Target, a thioredoxin from Planctomycetales: MNAINVNGTNFKEQVELANGPVLVDFWAPWCGPCRAMTGVVDEVAEAMDGQARVVKANVDETGSAAARYGIQAIPAFLVLEGGEVKERLTGVVTRETILDALRAHLSS

Starting binder, a nanobody (VHH): QVQLQESGGGLVQAGGSLRLSCAASGSISSIYSMTWYRQAPGKQREWVATMWRGGSTYYASSVEGRFTLSRDNAKNTVYLQMNSLKPEDTAVYYCNLWDEYGQYWGQGTQVTVSS

Predicted complex (target, then binder):
């Protein structure tokens, strides 16, 4: 399953009100390093299918969400659960780094 | 090295307006965002507004509808138009810029709104 695209109209429902952990990839089309991460994020979404939700949030389309979570540089990745930040990764990171961050917060 | 210079602060009566400027100079690469923060005495610094490189703008709820961001890309300058000012808007306003290499802060400009 590929990562789900979110915007300002569905961010709360898809991310903040989701049951279980959510990985949020904050990105933009004008961000070269962000575009290079697309394949990695889709691989994480496939690996975590059924365990954690993976979403992509274009900072130009997500309303105030990036600002509410203190995102001022991209790419940035948050692991959220119940609207609380559990992990914060800034910059280009490996697939394993993202997977480890999510796996640390999977419910038993 | 990027330098940021804020200007446009001052003393104004409640209901009045000010326009802040944040001019970036130096070794500027691709700008990703420019953000205004403010800090009143004895309080934590709070986010006010952000403009992303793509042109989108976002505002804190306390200022939305009263404050407007704009930019002049030829001058690497972002403006904050502040209308309907209230005494609680009194603070030092700081400009923050992120580029692909990191972030930079200005030294701030004082805004004082008298009742």
């Amino acid at each position: 399953m590929n990562a789900i695209n979110v915007n300002g109209t569905n961010f709360k429902e898809q991310v903040e009100l989701a049951n279980g952990p959510v990985l949020v990839d904050f990105w933009a089309p004008w961000c070269g390093p962000c575009r290079a991460m697309t394949g990695v994020v889709d691989e994480v979404a496939e690996a975590m299918d059924g365990q954690a939700r993976v979403v992509k949030a274009n900072v130009d389309e997500t309303g105030s969400a990036a600002a509410r979570y203190g995102i001022q540089a991209i790419p940035a990745f948050l692991v959220l659960e119940g609207g609380e930040v559990k992990e914060r990764l800034t910059g280009v990171v490996t697939r394993e780094t993202i997977l480890d961050a999510l796996r640390a917060h999977l419910s038993s | 090295q990027v330098q940021l210079q804020e200007s446009g602060g001052g003393l104004v009566q409640a209901g009045g307006s000010l326009r802040l400027s944040c001019a970036a100079s130096g070794s500027i690469s691709s700008i990703y965002s420019m953000t205004w923060y403010r800090q009143a005495p004895g309080k934590q610094r709070e986010w006010v507004a952000t403009m992303w490189r793509g042109g989108s703008t976002y505002y804190a709820s306390s200022v939305e509808g009263r404050f407007t961001l704009s930019r002049d890309n030829a001058k690497n300058t972002v403006y904050l138009q502040m209308n309907s000012l209230k005494p609680e808007d009194t603070a030092v306003y700081y400009c923050n810029l992120w580029d692909e290499y990191g972030q930079y802060w200005g030294q701030g400009t004082q805004v004082t709104v008298s009742s």

The site on the target comprises loop residues W30, V59, D60, G63 and I71 to I74, along with helix residues S64, A66 and A67. Numbering runs sequentially along each chain and follows no antibody scheme. Nothing here is measured in a lab: structures and outcomes are all computed predictions. Each round edits the binder and compares it with the incumbent, the best design so far.

## Round 1: position 103

Q: What does Q103T do in CDR3?

A: It ranks worse, and the starting design stays. Q103 has no steady contact with the target, yet the variant cannot be placed with confidence. The contacts do not explain this.

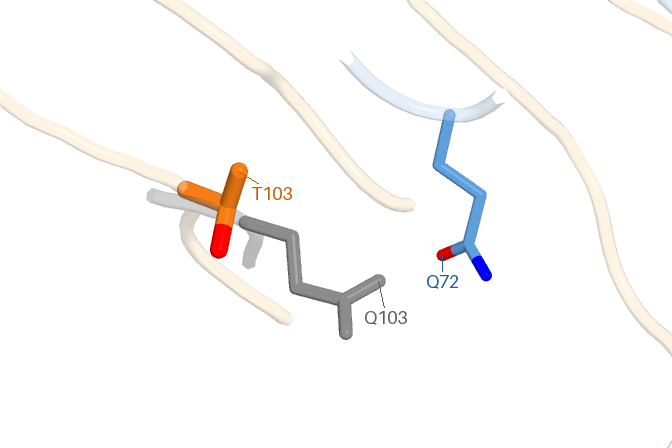
Q103T near target Q72, with the old side chain in gray, the new one in orange and the target in blue. Here and below, any dashes link polar atoms that lie close in one sampled model; some don't hold up in repeat predictions, and the text doesn't count them.

## Round 2: position 32

Q: How does Y32G fare in CDR1?

A: Far worse than the incumbent. Y32 rests against target W30, and the glycine variant has no reliable pose. Removing the ring probably leaves that tryptophan without an aromatic partner and may also loosen the loop.

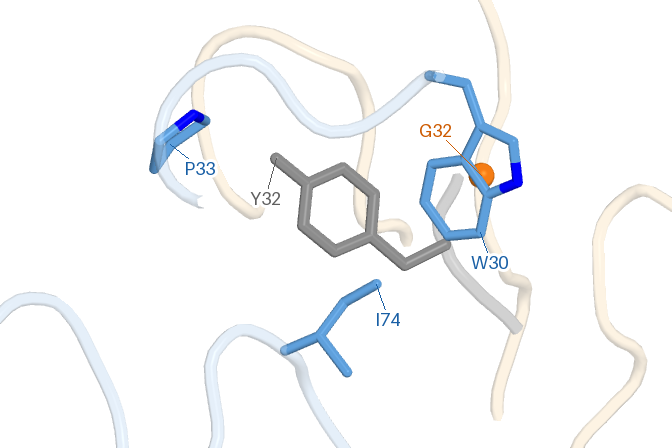
Y32G with target W30, P33 and I74.

## Round 3: position 53

Q: What comes of R53L in CDR2?

A: The design ranks worse. R53 lies against target W30, while with leucine the binder's placement becomes uncertain. Leucine might seem a natural neighbour for tryptophan, but being nonpolar is evidently not enough here.

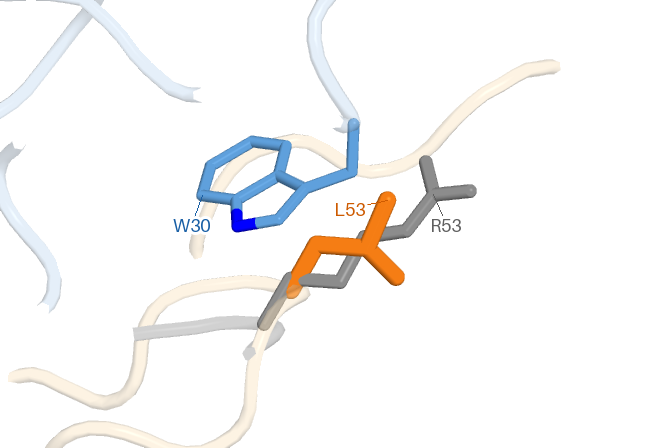
R53L with target W30.

## Round 4: position 56

Q: Where does the CDR2 edit S56G rank?

A: Worse than the incumbent. S56 nestles against target D60 and hydrogen bonds to it. Glycine has no hydroxyl to offer the carboxylate, which may be why no clear pose emerges.

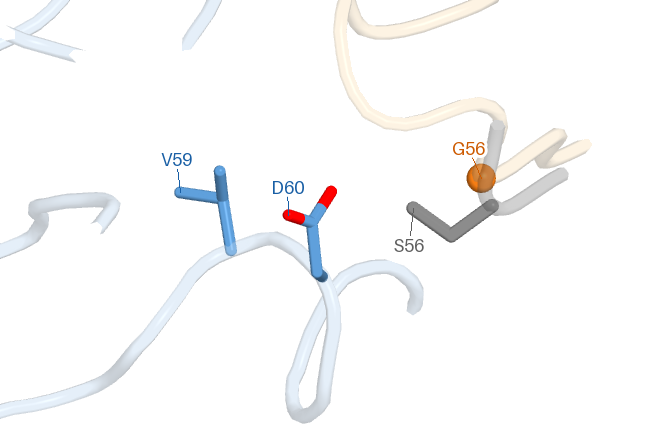
S56G with target V59 and D60.

## Round 5: position 52

Q: What happens with W52L in CDR2?

A: It ranks far worse. The binder's W52 spans target W30, V59, I71, Q72 and I74, a largely nonpolar patch. The variant finds no dependable pose, suggesting that leucine is too small to replace the broad indole ring.

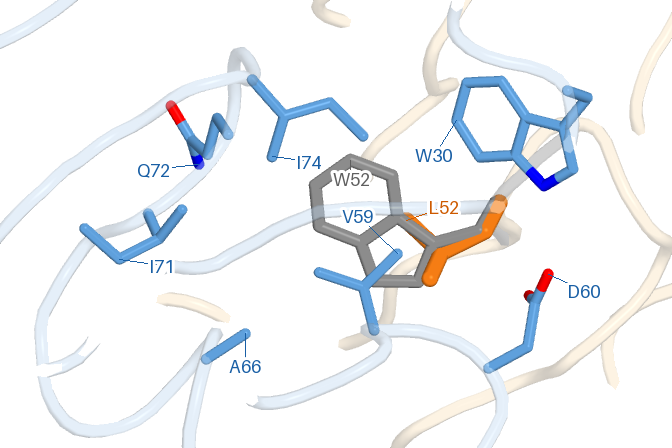
W52L laid onto the earlier design's pose, with target residues including W30, V59, I71, Q72 and I74.

## Round 6: position 54

Q: How does G54R compare in CDR2?

A: The ranking is far worse. G54 only grazes target W30 and D60. Arginine could in principle pair with D60, but the variant's placement is uncertain. The loop may lack room for it, or need a backbone shape that favors glycine.

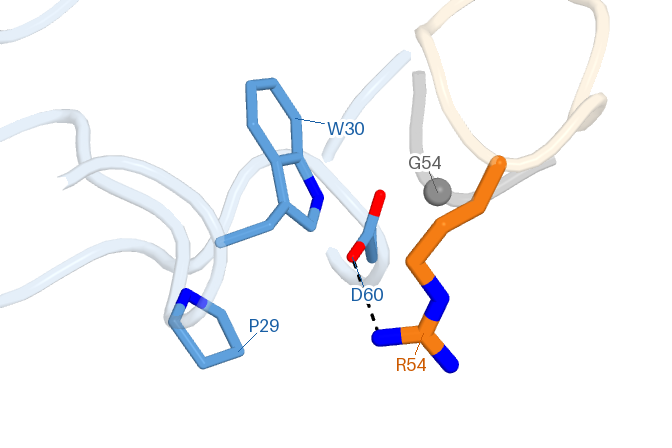
G54R with target P29, W30 and D60.

## Round 7: position 58

Q: What is the effect of Y58H in CDR2?

A: It ranks better and becomes the incumbent. Y58 hydrogen bonds to the backbone of target V59 and leans on G63 and S64. Histidine keeps the V59 bond and the G63 packing, gives up S64, and adds a hydrogen bond to the G63 backbone. Its compact ring, with two nitrogens, seems well suited to these exposed backbone groups.

Elsewhere, binder T35 and T50 gain hydrogen bonds to target Q72 while binder Y37 loses its own, so the benefit may not be purely local.

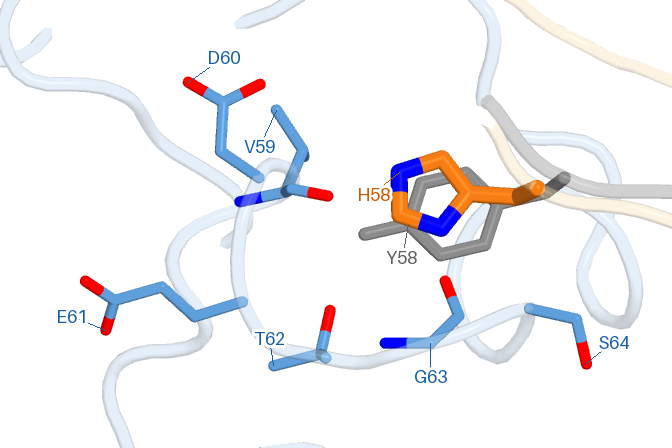
Y58H with target V59 through S64.

## Round 8: position 33

Q: With H58 in place, what does S33T do in CDR1?

A: The variant ranks worse. S33 hydrogen bonds to the backbone of target Q72, but threonine only brushes that residue. Binder T50 also loses its bond to Q72, and binder W98 its contact with target A73. The added methyl probably disturbs a close fit.

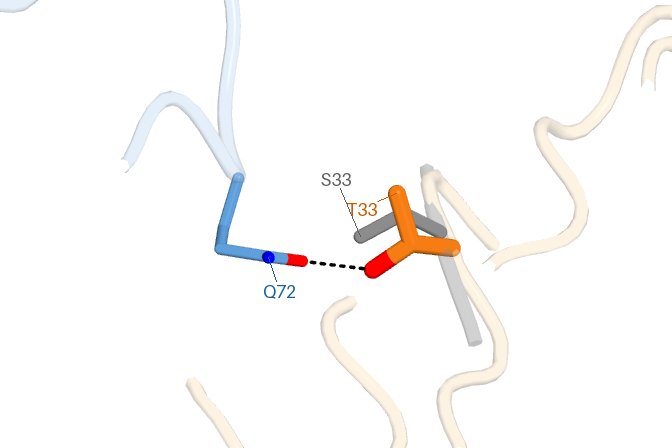
S33T with target Q72.

## Round 9: position 52

Q: How does W52S fare?

A: Far worse, by the ranking. Serine removes the ring that covers the target's nonpolar patch, and no trustworthy pose remains. Together with W52L, this suggests a need for a large, flat side chain.

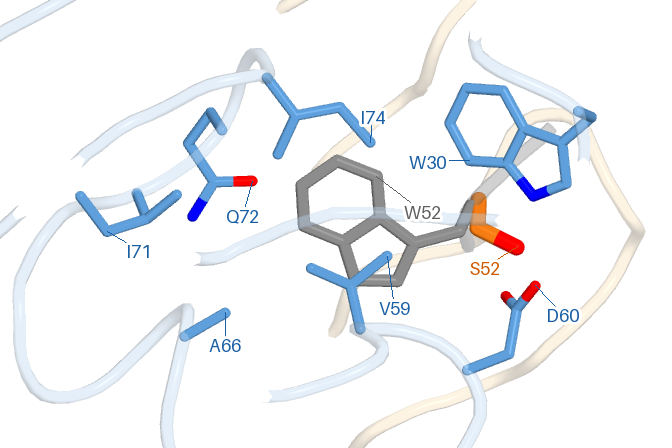
W52S laid onto the earlier design's pose, with target residues including W30, V59, I71, Q72 and I74.

## Round 10: position 56

Q: What follows from S56P?

A: It ranks far worse. Proline lacks the hydroxyl that serine offers target D60, and it also constrains the backbone. Either could account for the absence of a settled pose.

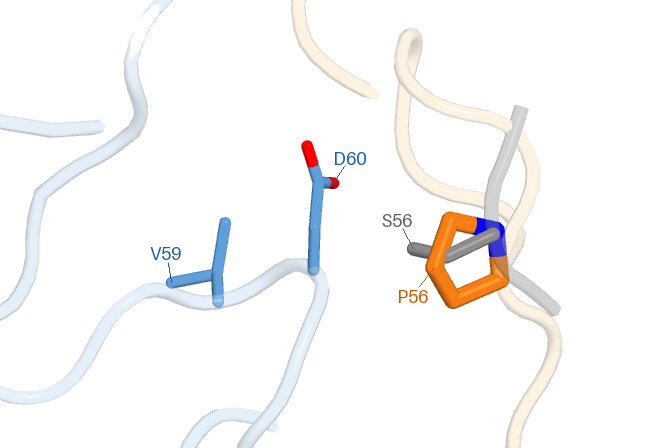
S56P with target V59 and D60.

## Round 11: position 56

Q: And what about S56T?

A: This ranks worse. Threonine keeps the hydrogen bond to target D60 but loses serine's packing against it. A hydroxyl alone seems insufficient, perhaps because the branched side chain cannot sit as close.

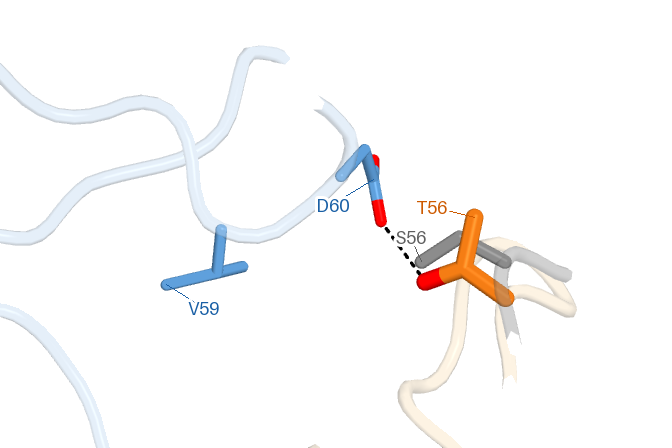
S56T with target V59 and D60.

## Round 12: position 59

Q: Where does Y59G in CDR2 land?

A: It ranks about the same, so the incumbent keeps Y59. Neither tyrosine nor glycine at this binder position touches the target steadily, which fits the lack of change.

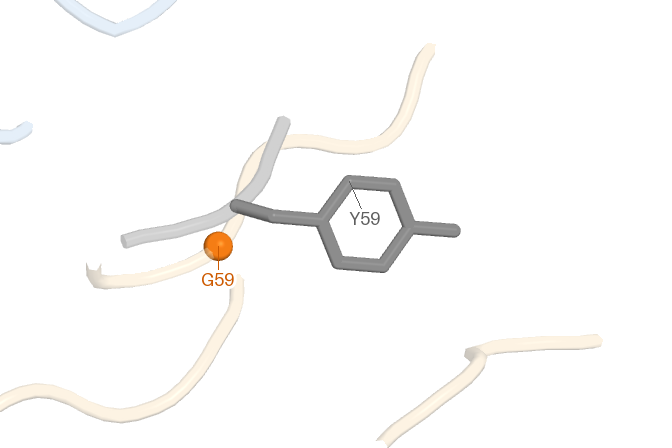
Y59G, with no target residue close enough to be drawn.

## Round 13: position 56

Q: How does S56W turn out?

A: The design ranks far worse. Serine's close, hydrogen-bonded contact with target D60 gives way to an uncertain pose. A bulky indole is probably a poor match for this small polar spot.

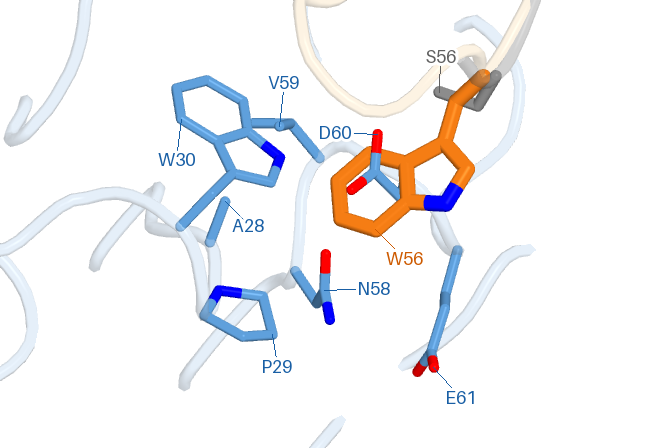
S56W laid onto the earlier design's pose, with target residues including W30, V59 and D60.

## Round 14: position 33

Q: What does S33G bring?

A: A worse ranking. Glycine loses the bond to the target's Q72 backbone, and binder T35, T50 and W52 also lose their contacts with Q72. Binder Y37 now bonds to and presses on Q72, and binder Y32 reaches target C31, but these gains apparently do not compensate. Serine seems to help hold Q72 in place.

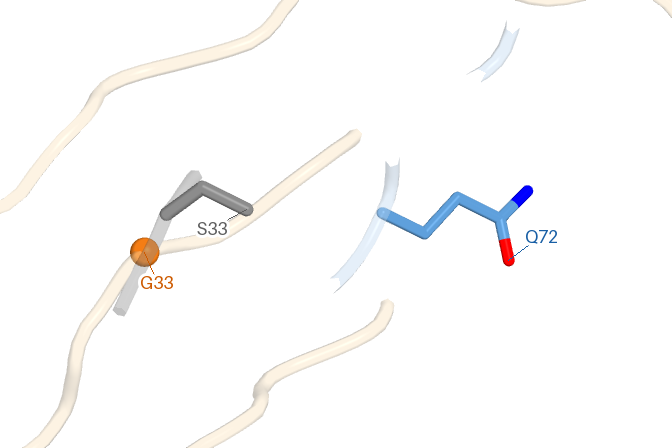
S33G with target Q72.

## Round 15: position 56

Q: How does S56G fare now that the binder carries H58?

A: Here it ranks far worse than the incumbent. Without serine's contact with target D60, the pose is again unresolved. The nearby histidine does not appear to make that contact dispensable.

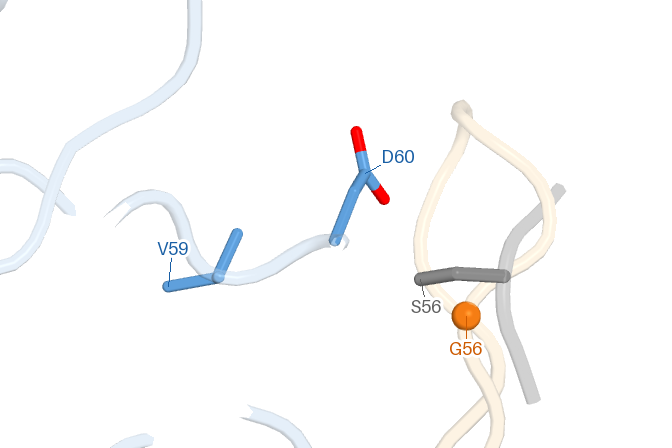
S56G with target V59 and D60.

## Round 16: position 53

Q: What is the outcome of R53T?

A: It ranks better, and T53 joins H58 in the incumbent. Both arginine and threonine lie against target W30, so the contacts do not explain the gain. A short, partly polar side chain may suit this spot better than long, charged arginine or purely nonpolar leucine, though leucine was tried before H58 was present.

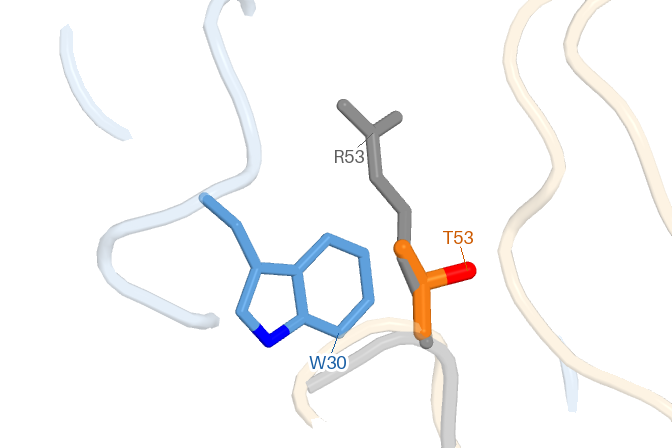
R53T with target W30.

## Round 17: position 30

Q: What does S30G do in the binder's CDR1?

A: The variant ranks better and takes over as incumbent. Neither serine nor glycine makes steady contact with the target, but binder Y32 now also rests on target I74. Glycine's backbone freedom may let the loop bring that ring closer.

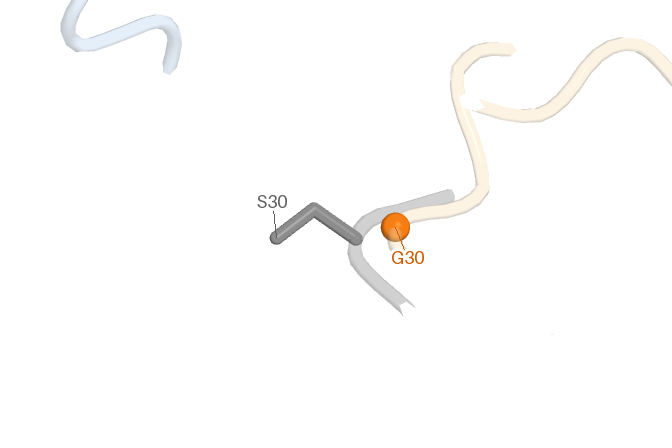
S30G, with no target residue near enough to be drawn.

## Round 18: position 33

Q: How does S33R compare?

A: It ranks far worse, leaving the incumbent unchanged. Serine's bond to the target's Q72 backbone is replaced by no dependable pose at all. Arginine is probably too large for a place where even threonine seems crowded.

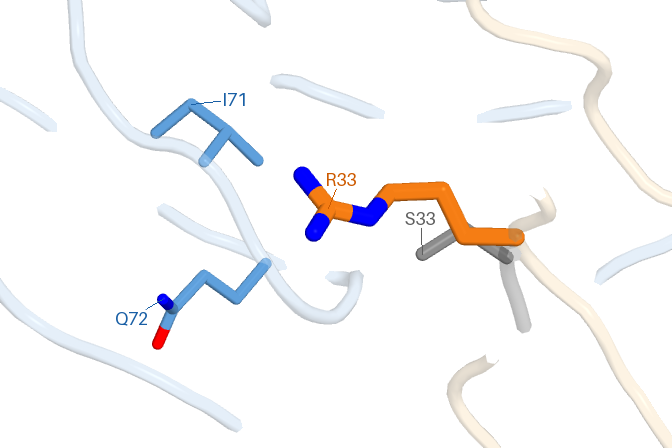
S33R with target I71 and Q72.

## The final design

The best design overall carries S30G, R53T and Y58H. It ranks far better than the start, and its predicted interface is moderately confident.

Final binder: QVQLQESGGGLVQAGGSLRLSCAASGSISGIYSMTWYRQAPGKQREWVATMWTGGSTHYASSVEGRFTLSRDNAKNTVYLQMNSLKPEDTAVYYCNLWDEYGQYWGQGTQVTVSS

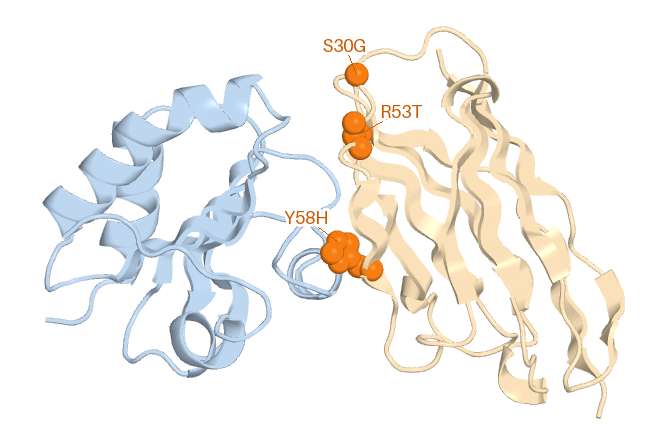
The whole final complex, with the target in pale blue, the binder in pale orange and the side chains that differ from the start as orange spheres.

## What this target wants

The predictions favor aromatic cover for the target's nonpolar surface. Binder W52 spans W30, V59, I71, Q72 and I74, while binder Y32 covers W30, A73 and I74. Around them, the binder's W98 meets target Q72 and A73, W47 meets target S64 and A67, and Y37 again hydrogen bonds to target Q72, although no round edits these three.

At the polar contacts, the predictions favor compact hydrogen-bonding side chains: S33 for the target's Q72 backbone, S56 for target D60, and H58 for the backbone of target V59 and G63. Threonine is the best residue tried at binder position 53, beside target W30, and glycine is preferred at binder positions 30 and 54.

The edits to avoid, on these predictions, are shrinking Y32 or W52, putting leucine at 53 or arginine at 54, and replacing S33 or S56, even with threonine. Positions without direct contact also deserve care, since edits there can rank better, worse or about the same.